Scientist: The target is the minor curlin subunit, a component of bacterial curli fibers, and the binder is a nanobody.

Target sequence: MGQVGTDNSARVRQEGSKLLSVISQEGGNNRAKVDQAGNYNFAYIEQTGNANDASISQSAYGNSAAIIQKGSGNKANITQYGTQKTAVVVQKQSHMAIRVTQR

Starting nanobody: QVQLVESGGGLVQAGGSLRLSCAASGFTINVYFAHWYRQAPGKEREWVAAIIVRIGRTHYADSVKGRFTISRDNAKNTVYLQMNSLKPEDTAVYYCNVAALVGGYIGSGYWGQGTQVTVSS

A model of the two together, with the target as the first chain:
Amino acid sequence: MGQVGTDNSARVRQEGSKLLSVISQEGGNNRAKVDQAGNYNFAYIEQTGNANDASISQSAYGNSAAIIQKGSGNKANITQYGTQKTAVVVQKQSHMAIRVTQR
Amino acid sequence: QVQLVESGGGLVQAGGSLRLSCAASGFTINVYFAHWYRQAPGKEREWVAAIIVRIGRTHYADSVKGRFTISRDNAKNTVYLQMNSLKPEDTAVYYCNVAALVGGYIGSGYWGQGTQVTVSS
């Protein structure tokens, strides 16, 4: 995990094999969570700004998710239950909320 | 609709090399993640390699590490898989998958139609 700034937080939980999580935080008070279960799931969170909240939850097999937040007060959640699903959320404004669920 | 086209497959002797390409046709997309997968007859599709495009970070399945290299040409919006020291067990249809945004705030995964790689002993 790479963090630049103050009071950023990141949590990664991984239960399985061949799980990749990369979190990059720049600014302050950003929160990132990655929960990965299963195998070959890939997650990327990039937060640049303040008070952004990103959560990725992946299960099963071969899922890929990216959340990119470049403003303030954004919230994004990606949840992937199926296999070999791909989702990207990009928030370049402020105070946006986006939730993606893939089965 | 985004469509990806893989190319560069073919028949090669064991120990040889091939370079696969994966390109989007006809429009501009922003790629954030790219993967190569492969599927041999009678087997499940398996992950081969990944690249996080923004930072250039690459990852590989143990079976190909040290032999295969995933890369991207930002100018051409093309993803490559360089395959060296090929083995018969690398024989498969190879697929690219990208996590990309065409417009708006929510992107999706896009798959190519696959390219056949056959490695003879």
């Amino acid at each position: 995990m790479g963090q630049v700034g103050t009071d950023n937080s990141a949590r990664v939980r991984q239960e399985g094999s061949k799980l990749l999580s990369v979190i990059s935080q720049e600014g302050g008070n950003n929160r990132a969570k990655v929960d990965q279960a299963g195998n070959y799931n890939f997650a990327y969170i990039e937060q640049t700004g303040n008070a952004n909240d990103a959560s990725i939850s992946q299960s099963a097999y071969g899922n890929s998710a990216a959340i990119i937040q470049k403003g303030s007060g954004n919230k994004a959640n990606i949840t992937q239950y199926g296999t070999q699903k791909t989702a990207v959320v990009v928030q370049k404004q402020s105070h946006m909320a986006i939730r993606v669920t893939q089965r | 609709q985004v469509q990806l086209v893989e190319s560069g497959g073919g028949l090669v002797q064991a120990g040889g090399s091939l370079r696969l390409s994966c390109a989007a046709s006809g429009f501009t997309i922003n790629v954030y993640f790219a993967h190569w997968y492969r599927q041999a007859p009678g087997k499940e599709r398996e992950w081969v390699a990944a690249i996080i495009v923004r930072i250039g970070r690459t990852h590989y399945a143990d079976s190909v590490k040290g032999r295969f290299t995933i890369s991207r040409d930002n100018a051409k919006n093309t993803v490559y898989l360089q395959m060296n020291s090929l083995k018969p067990e690398d024989t498969a249809v190879y697929y690219c998958n990208v996590a990309a945004l065409v417009g708006g705030y929510i992107g999706s995964g896009y798959w190519g139609q696959g390219t056949q790689v056959t490695v003879s002993s």

What is the site like?

Colleague: Mostly beta strands, with hydrophobic target residues such as Phe42, Val88 and Ile98 beside polar Glu46, Ser64 and Thr86. Numbering is sequential along each chain. All structures and binding effects here are computed, not measured.

Scientist: Each step modifies the running best. What does tyrosine 105 to glutamate do, in CDR3?

Colleague: Affinity is expected to stay about level. Glutamate loses the packing on target Met96 but contacts Val90 and Ile98 and keeps the backbone hydrogen bond to Val90. The ring seems dispensable, though the starting design stays.

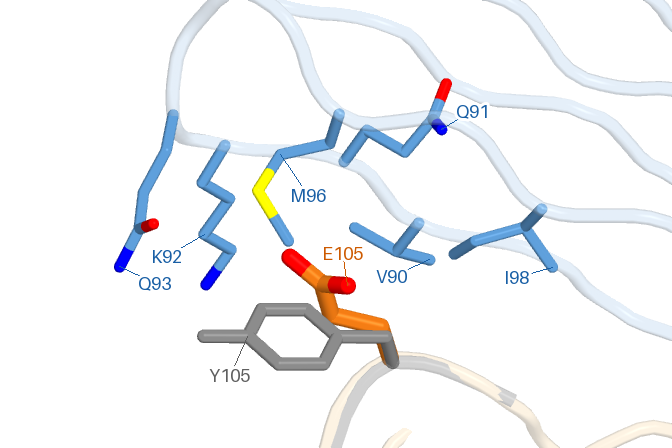
Tyrosine 105 to glutamate near target Val90, Met96 and Ile98, with the old side chain gray, the new orange and target residues blue. Each close-up shows one of several predicted models, with close polar atoms joined by dashes; the discussion ignores those that don't recur across predictions.

Scientist: And tyrosine 32 to threonine with histidine 35 to tyrosine, in CDR1?

Colleague: That is expected to reduce affinity sharply. Binder Tyr32 covers target Ile68, Val88 and Val90, while binder His35 touches Phe42 and hydrogen-bonds to Ser64. The variant has no reliable placement, and either replacement could be responsible.

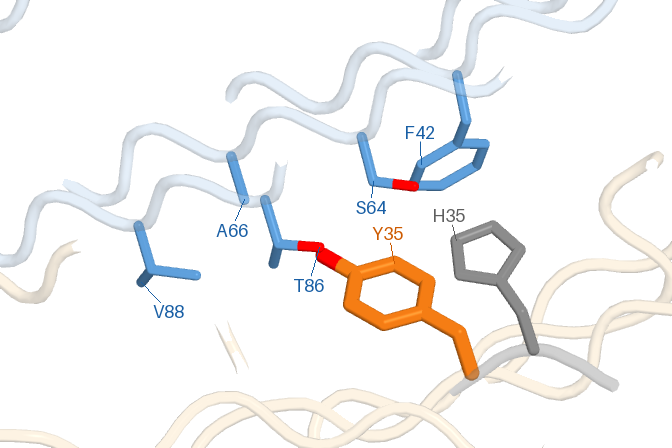
Histidine 35 to tyrosine near target Phe42 and Ser64.

Scientist: Isoleucine 52 to threonine, in CDR2, with tyrosine 105 to methionine?

Colleague: Little change in affinity is expected, so neither is kept. Threonine gives up isoleucine's contacts with target Val22 and Tyr44. Flexible, nonpolar methionine lies against target Val90, Met96 and Ile98. Opposing effects could be cancelling.

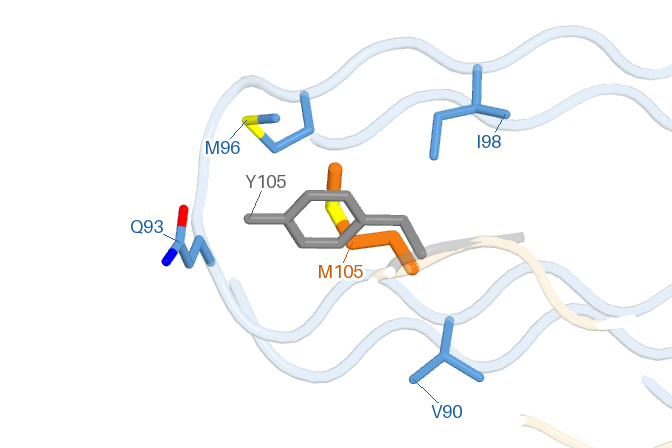
Tyrosine 105 to methionine near target Val90, Met96 and Ile98.

Scientist: Leucine 101 to methionine with serine 108 to lysine, in CDR3?

Colleague: Predicted affinity hardly moves. Methionine adds target Val88 to leucine's Val90 contact, while lysine, like serine, only grazes target Thr86. The pair is tolerated but not adopted.

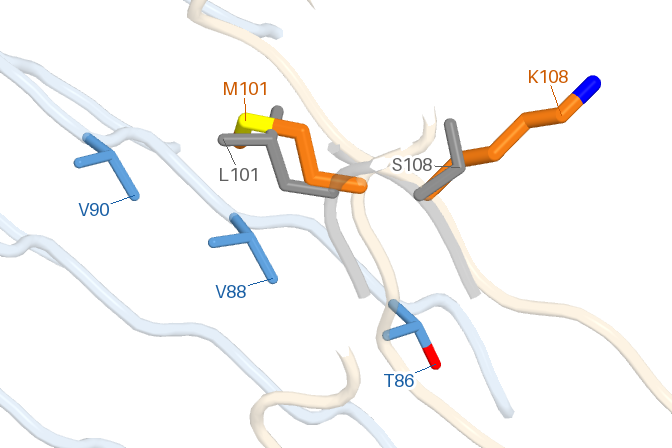
Leucine 101 to methionine and serine 108 to lysine near target Thr86, Val88 and Val90.

Scientist: Glycine 107 to alanine, in the same loop?

Colleague: It is expected to reduce affinity. The backbone hydrogen bond to target Val88 survives, but contacts shift elsewhere, with binder Ile52 leaving target Val22. Perhaps a methyl group fits poorly where the backbones meet.

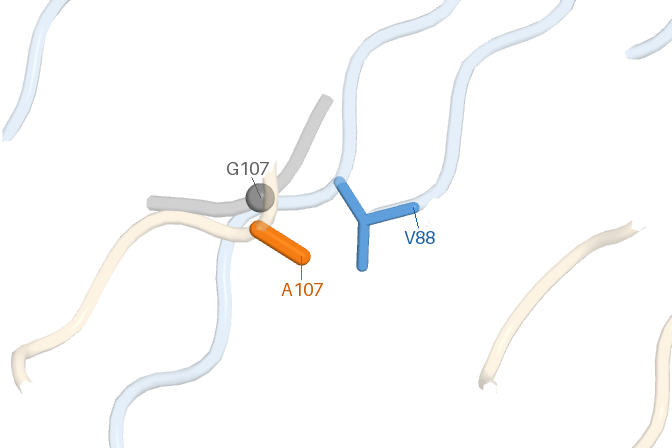
Glycine 107 to alanine beside target Val88.

Scientist: Arginine 54 to tyrosine, in CDR2?

Colleague: Reduced affinity is expected. Arginine forms a salt bridge with target Glu46, despite the like charge of target Lys70 nearby. Tyrosine hydrogen-bonds to both and rests on target Tyr44, but apparently that cannot replace the charge pair.

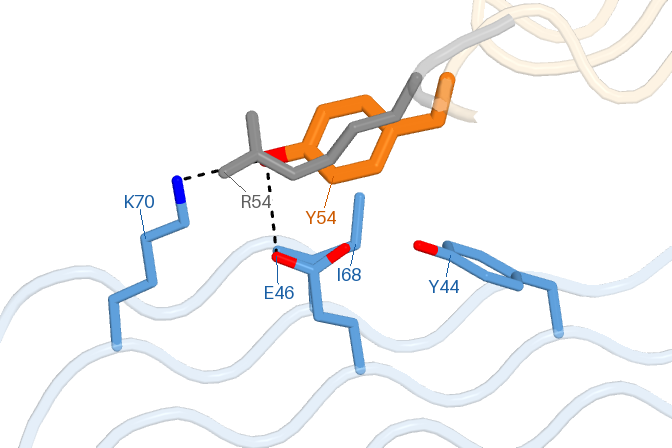
Arginine 54 to tyrosine near target Tyr44, Glu46 and Lys70.

Scientist: Next door, valine 53 to threonine?

Colleague: This is expected to enhance affinity and becomes the running best. Neither residue makes lasting contact with the target, so contacts don't explain it. A similarly shaped but polar side chain may suit the loop better.

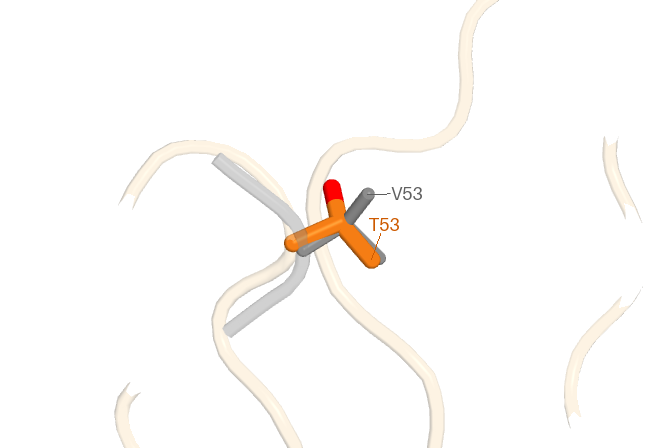
Valine 53 to threonine, with no target residue close enough to draw.

Scientist: Histidine 59 to phenylalanine, in CDR2, with glycine 107 to leucine?

Colleague: Together they are expected to reduce affinity greatly. Phenylalanine adds target Phe42 to histidine's Leu20 contact, and leucine retains the backbone bond to target Val88. However, binder Leu101 and Tyr105 lose packing. Given the alanine result, bulk at 107 is suspect, though not isolated here.

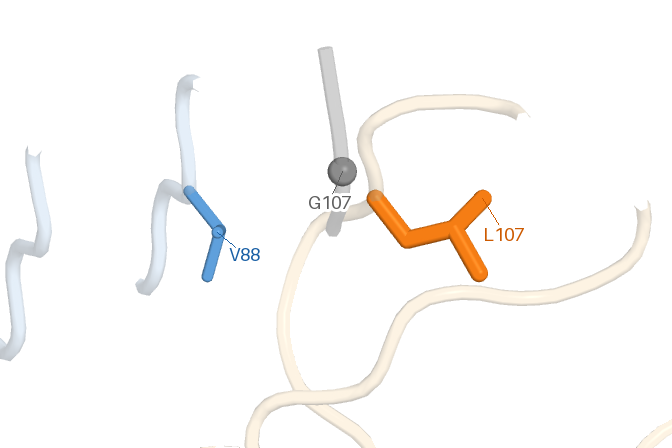
Glycine 107 to leucine beside target Val88.

Scientist: Asparagine 97 to leucine with isoleucine 106 to proline, both in CDR3?

Colleague: The pair is expected to reduce affinity. Leucine, like asparagine, only brushes target Thr86. Proline keeps isoleucine's contact with target Ile98 but loses Val100, and binder Tyr105 loses its backbone bond to target Val90. Proline may distort the pairing, although leucine could contribute.

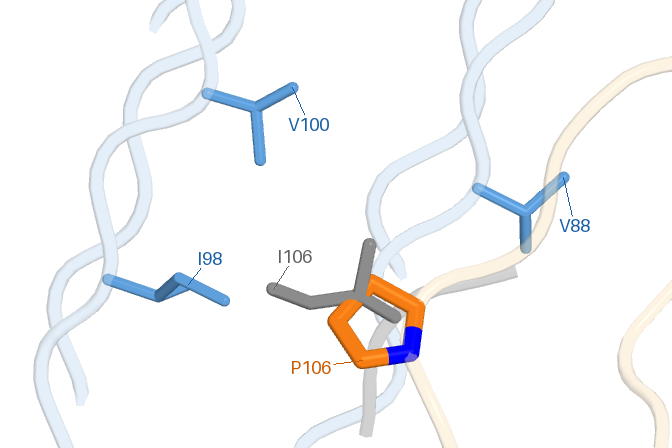
Isoleucine 106 to proline near target Val88, Ile98 and Val100.

Scientist: Isoleucine 52 to phenylalanine?

Colleague: The prediction is reduced affinity. The ring keeps target Val22 and trades Tyr44 for Leu20 and Phe42, while binder Tyr105 loses a hydrogen bond to target Gln93. The extra bulk may shift how the nanobody sits.

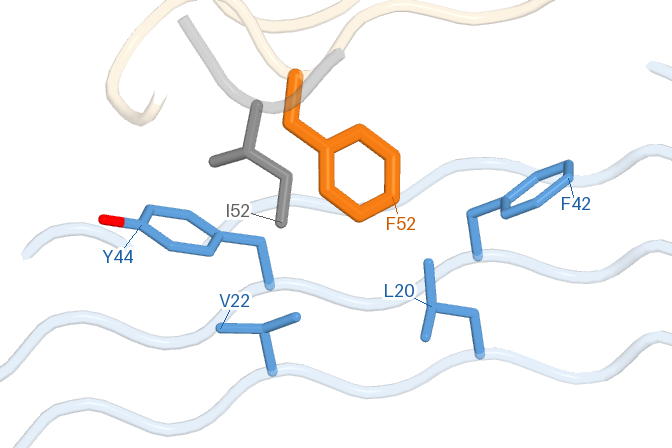
Isoleucine 52 to phenylalanine near target Leu20, Val22, Phe42 and Tyr44.

Scientist: Alanine 99 to glycine, in CDR3?

Colleague: Enhanced affinity is expected, and it joins Thr53 in the running best. Both residues only skim target Thr86 and Val88, but binder Phe33 now reaches those two, and binder Ile52 gains target Phe42. Removing the methyl plausibly makes room for closer packing.

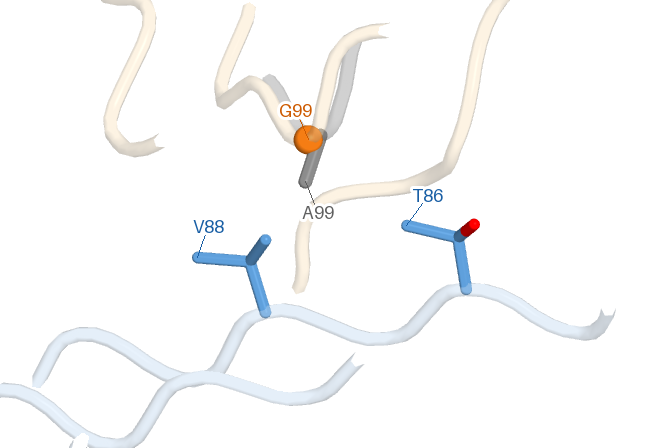
Alanine 99 to glycine near target Thr86 and Val88.

Scientist: Phenylalanine 33 to lysine, in CDR1?

Colleague: That is expected to reduce affinity severely. The ring spans target Phe42, Ser64, Ala65, Ala66, Thr86 and Val88. With lysine, no dependable binding position emerges, probably because a charge suits this uncharged patch poorly and the ring's packing is gone.

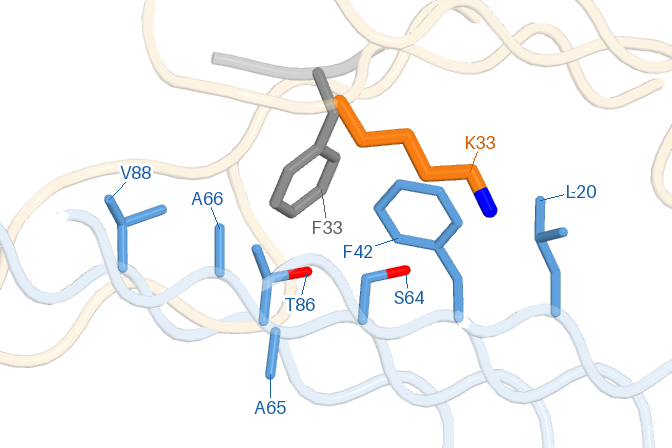
Phenylalanine 33 to lysine, overlaid on the earlier design's pose, near target Phe42, Ala66 and Val88.

Scientist: Valine 98 to leucine, in CDR3?

Colleague: Affinity is expected to be essentially unchanged. Valine scarcely meets target Thr86 and leucine makes no persistent contact, so the position seems peripheral. Valine stays.

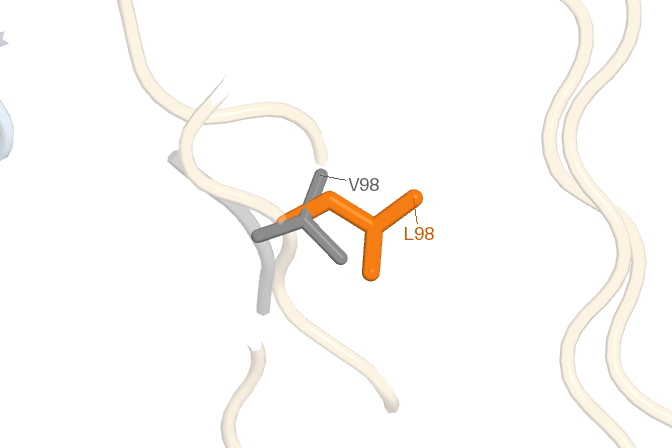
Valine 98 to leucine, with no target residue near enough to show.

Scientist: Phenylalanine 33 to valine?

Colleague: A large reduction in affinity is expected, and the placement is uncertain. Valine is hydrophobic but presumably too small to span the patch. With the lysine result, this suggests the broad ring matters.

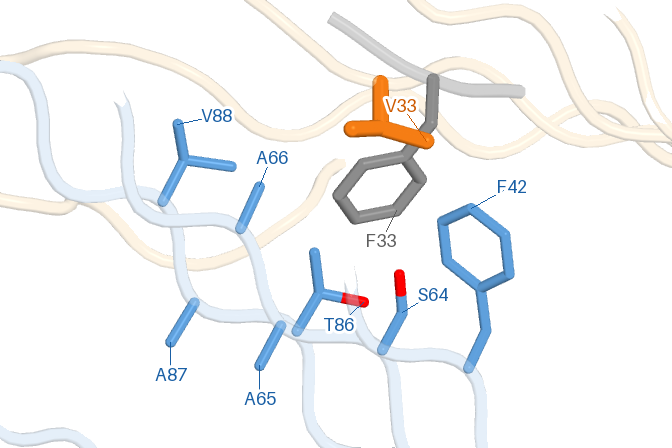
Phenylalanine 33 to valine near target Phe42, Ala66 and Val88.

Scientist: Glycine 109 to threonine, in CDR3?

Colleague: Expected affinity falls steeply. Glycine hardly touches target Thr86, whereas threonine presses against it and hydrogen-bonds to its backbone. Those gains don't explain the loss; the loop may need glycine's small size or backbone freedom.

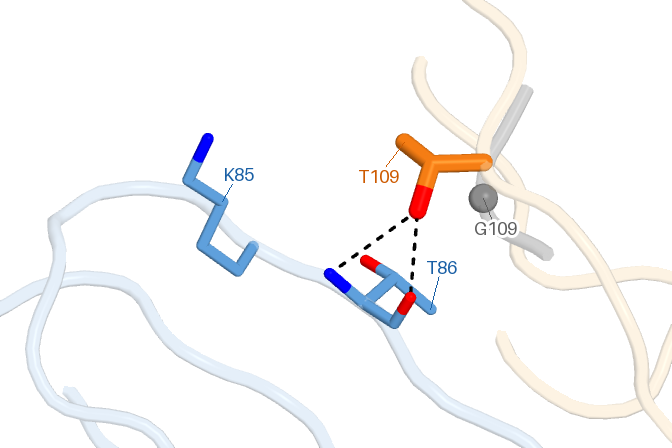
Glycine 109 to threonine near target Lys85 and Thr86.

Scientist: Asparagine 97 to histidine with tyrosine 105 to asparagine?

Colleague: They are expected to enhance affinity, and both enter the running best. Histidine turns a glancing contact with target Thr86 into packing and a hydrogen bond. Binder Asn105 loses tyrosine's bond to target Gln93, but keeps the backbone pairing and the Met96 and Ile98 contacts, and adds a hydrogen bond to the Val90 backbone. Either could account for the gain.

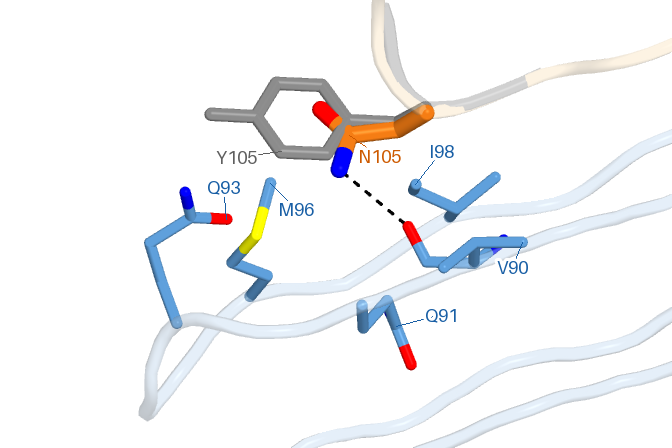
Tyrosine 105 to asparagine near target Val90, Gln93, Met96 and Ile98.

Scientist: And glycine 107 to alanine on this background?

Colleague: Here it is expected to reduce affinity drastically. Alanine keeps the backbone bond and touches target Val88, but binder Asn105 loses its added hydrogen bond and target Ile98, and binder Ile106 loses target Val100. The methyl may push the neighboring residues away.

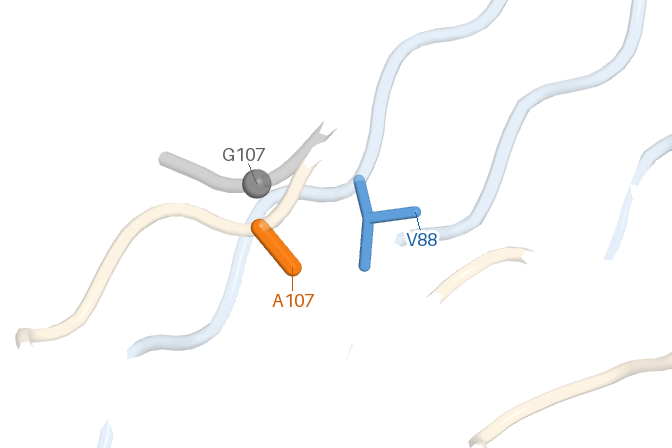
Glycine 107 to alanine next to target Val88.

Scientist: Arginine 54 to leucine?

Colleague: Greatly reduced affinity is expected, with no trustworthy pose. Leucine can offer target Glu46 neither a salt bridge nor tyrosine's hydrogen bond, which may explain why it fares worse than tyrosine did.

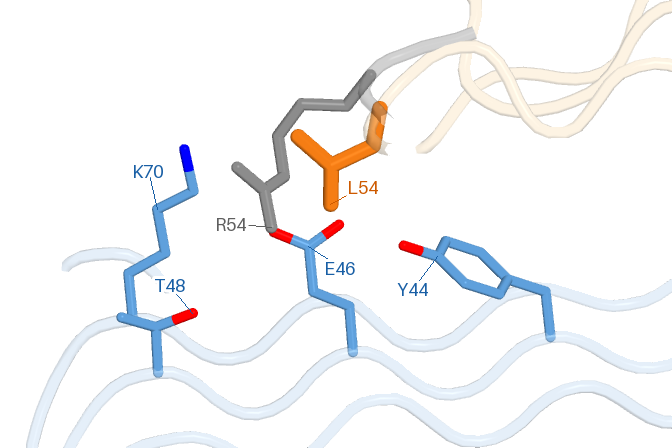
Arginine 54 to leucine, overlaid on the earlier design's pose, near target Glu46 and Lys70.

Scientist: Which design is best overall?

Colleague: The one carrying valine 53 to threonine, asparagine 97 to histidine, alanine 99 to glycine and tyrosine 105 to asparagine. It is expected to enhance affinity greatly over the start, and its interface is confidently modelled.

Final nanobody: QVQLVESGGGLVQAGGSLRLSCAASGFTINVYFAHWYRQAPGKEREWVAAIITRIGRTHYADSVKGRFTISRDNAKNTVYLQMNSLKPEDTAVYYCHVGALVGGNIGSGYWGQGTQVTVSS

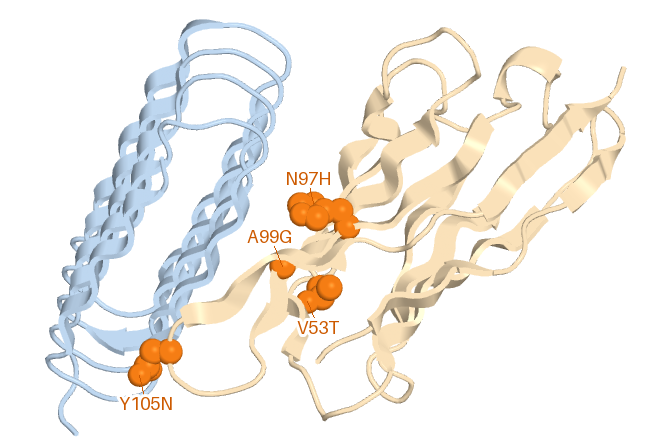
The final complex, with the target pale blue, the binder pale orange and side chains that differ from the start as orange spheres.

Scientist: So what does this target want from a binder?

Colleague: The predictions favor a broad ring at binder position 33 over target Phe42 and Ala66, flanked by binder Tyr32 and His35, and arginine at 54 against target Glu46. They favor binder residues 105 and 107 pairing with the backbone of target Val90 and Val88, with binder Ile106 covering target Ile98 and Val100. Binder position 105 accepts varied side chains, and asparagine there does well together with histidine at 97. Threonine is preferred at 53, and glycine at 99, 107 and 109. The predictions argue against adding side chains at those glycines, shrinking or charging 33, neutralizing 54, placing phenylalanine at 52 and, less certainly, proline at 106.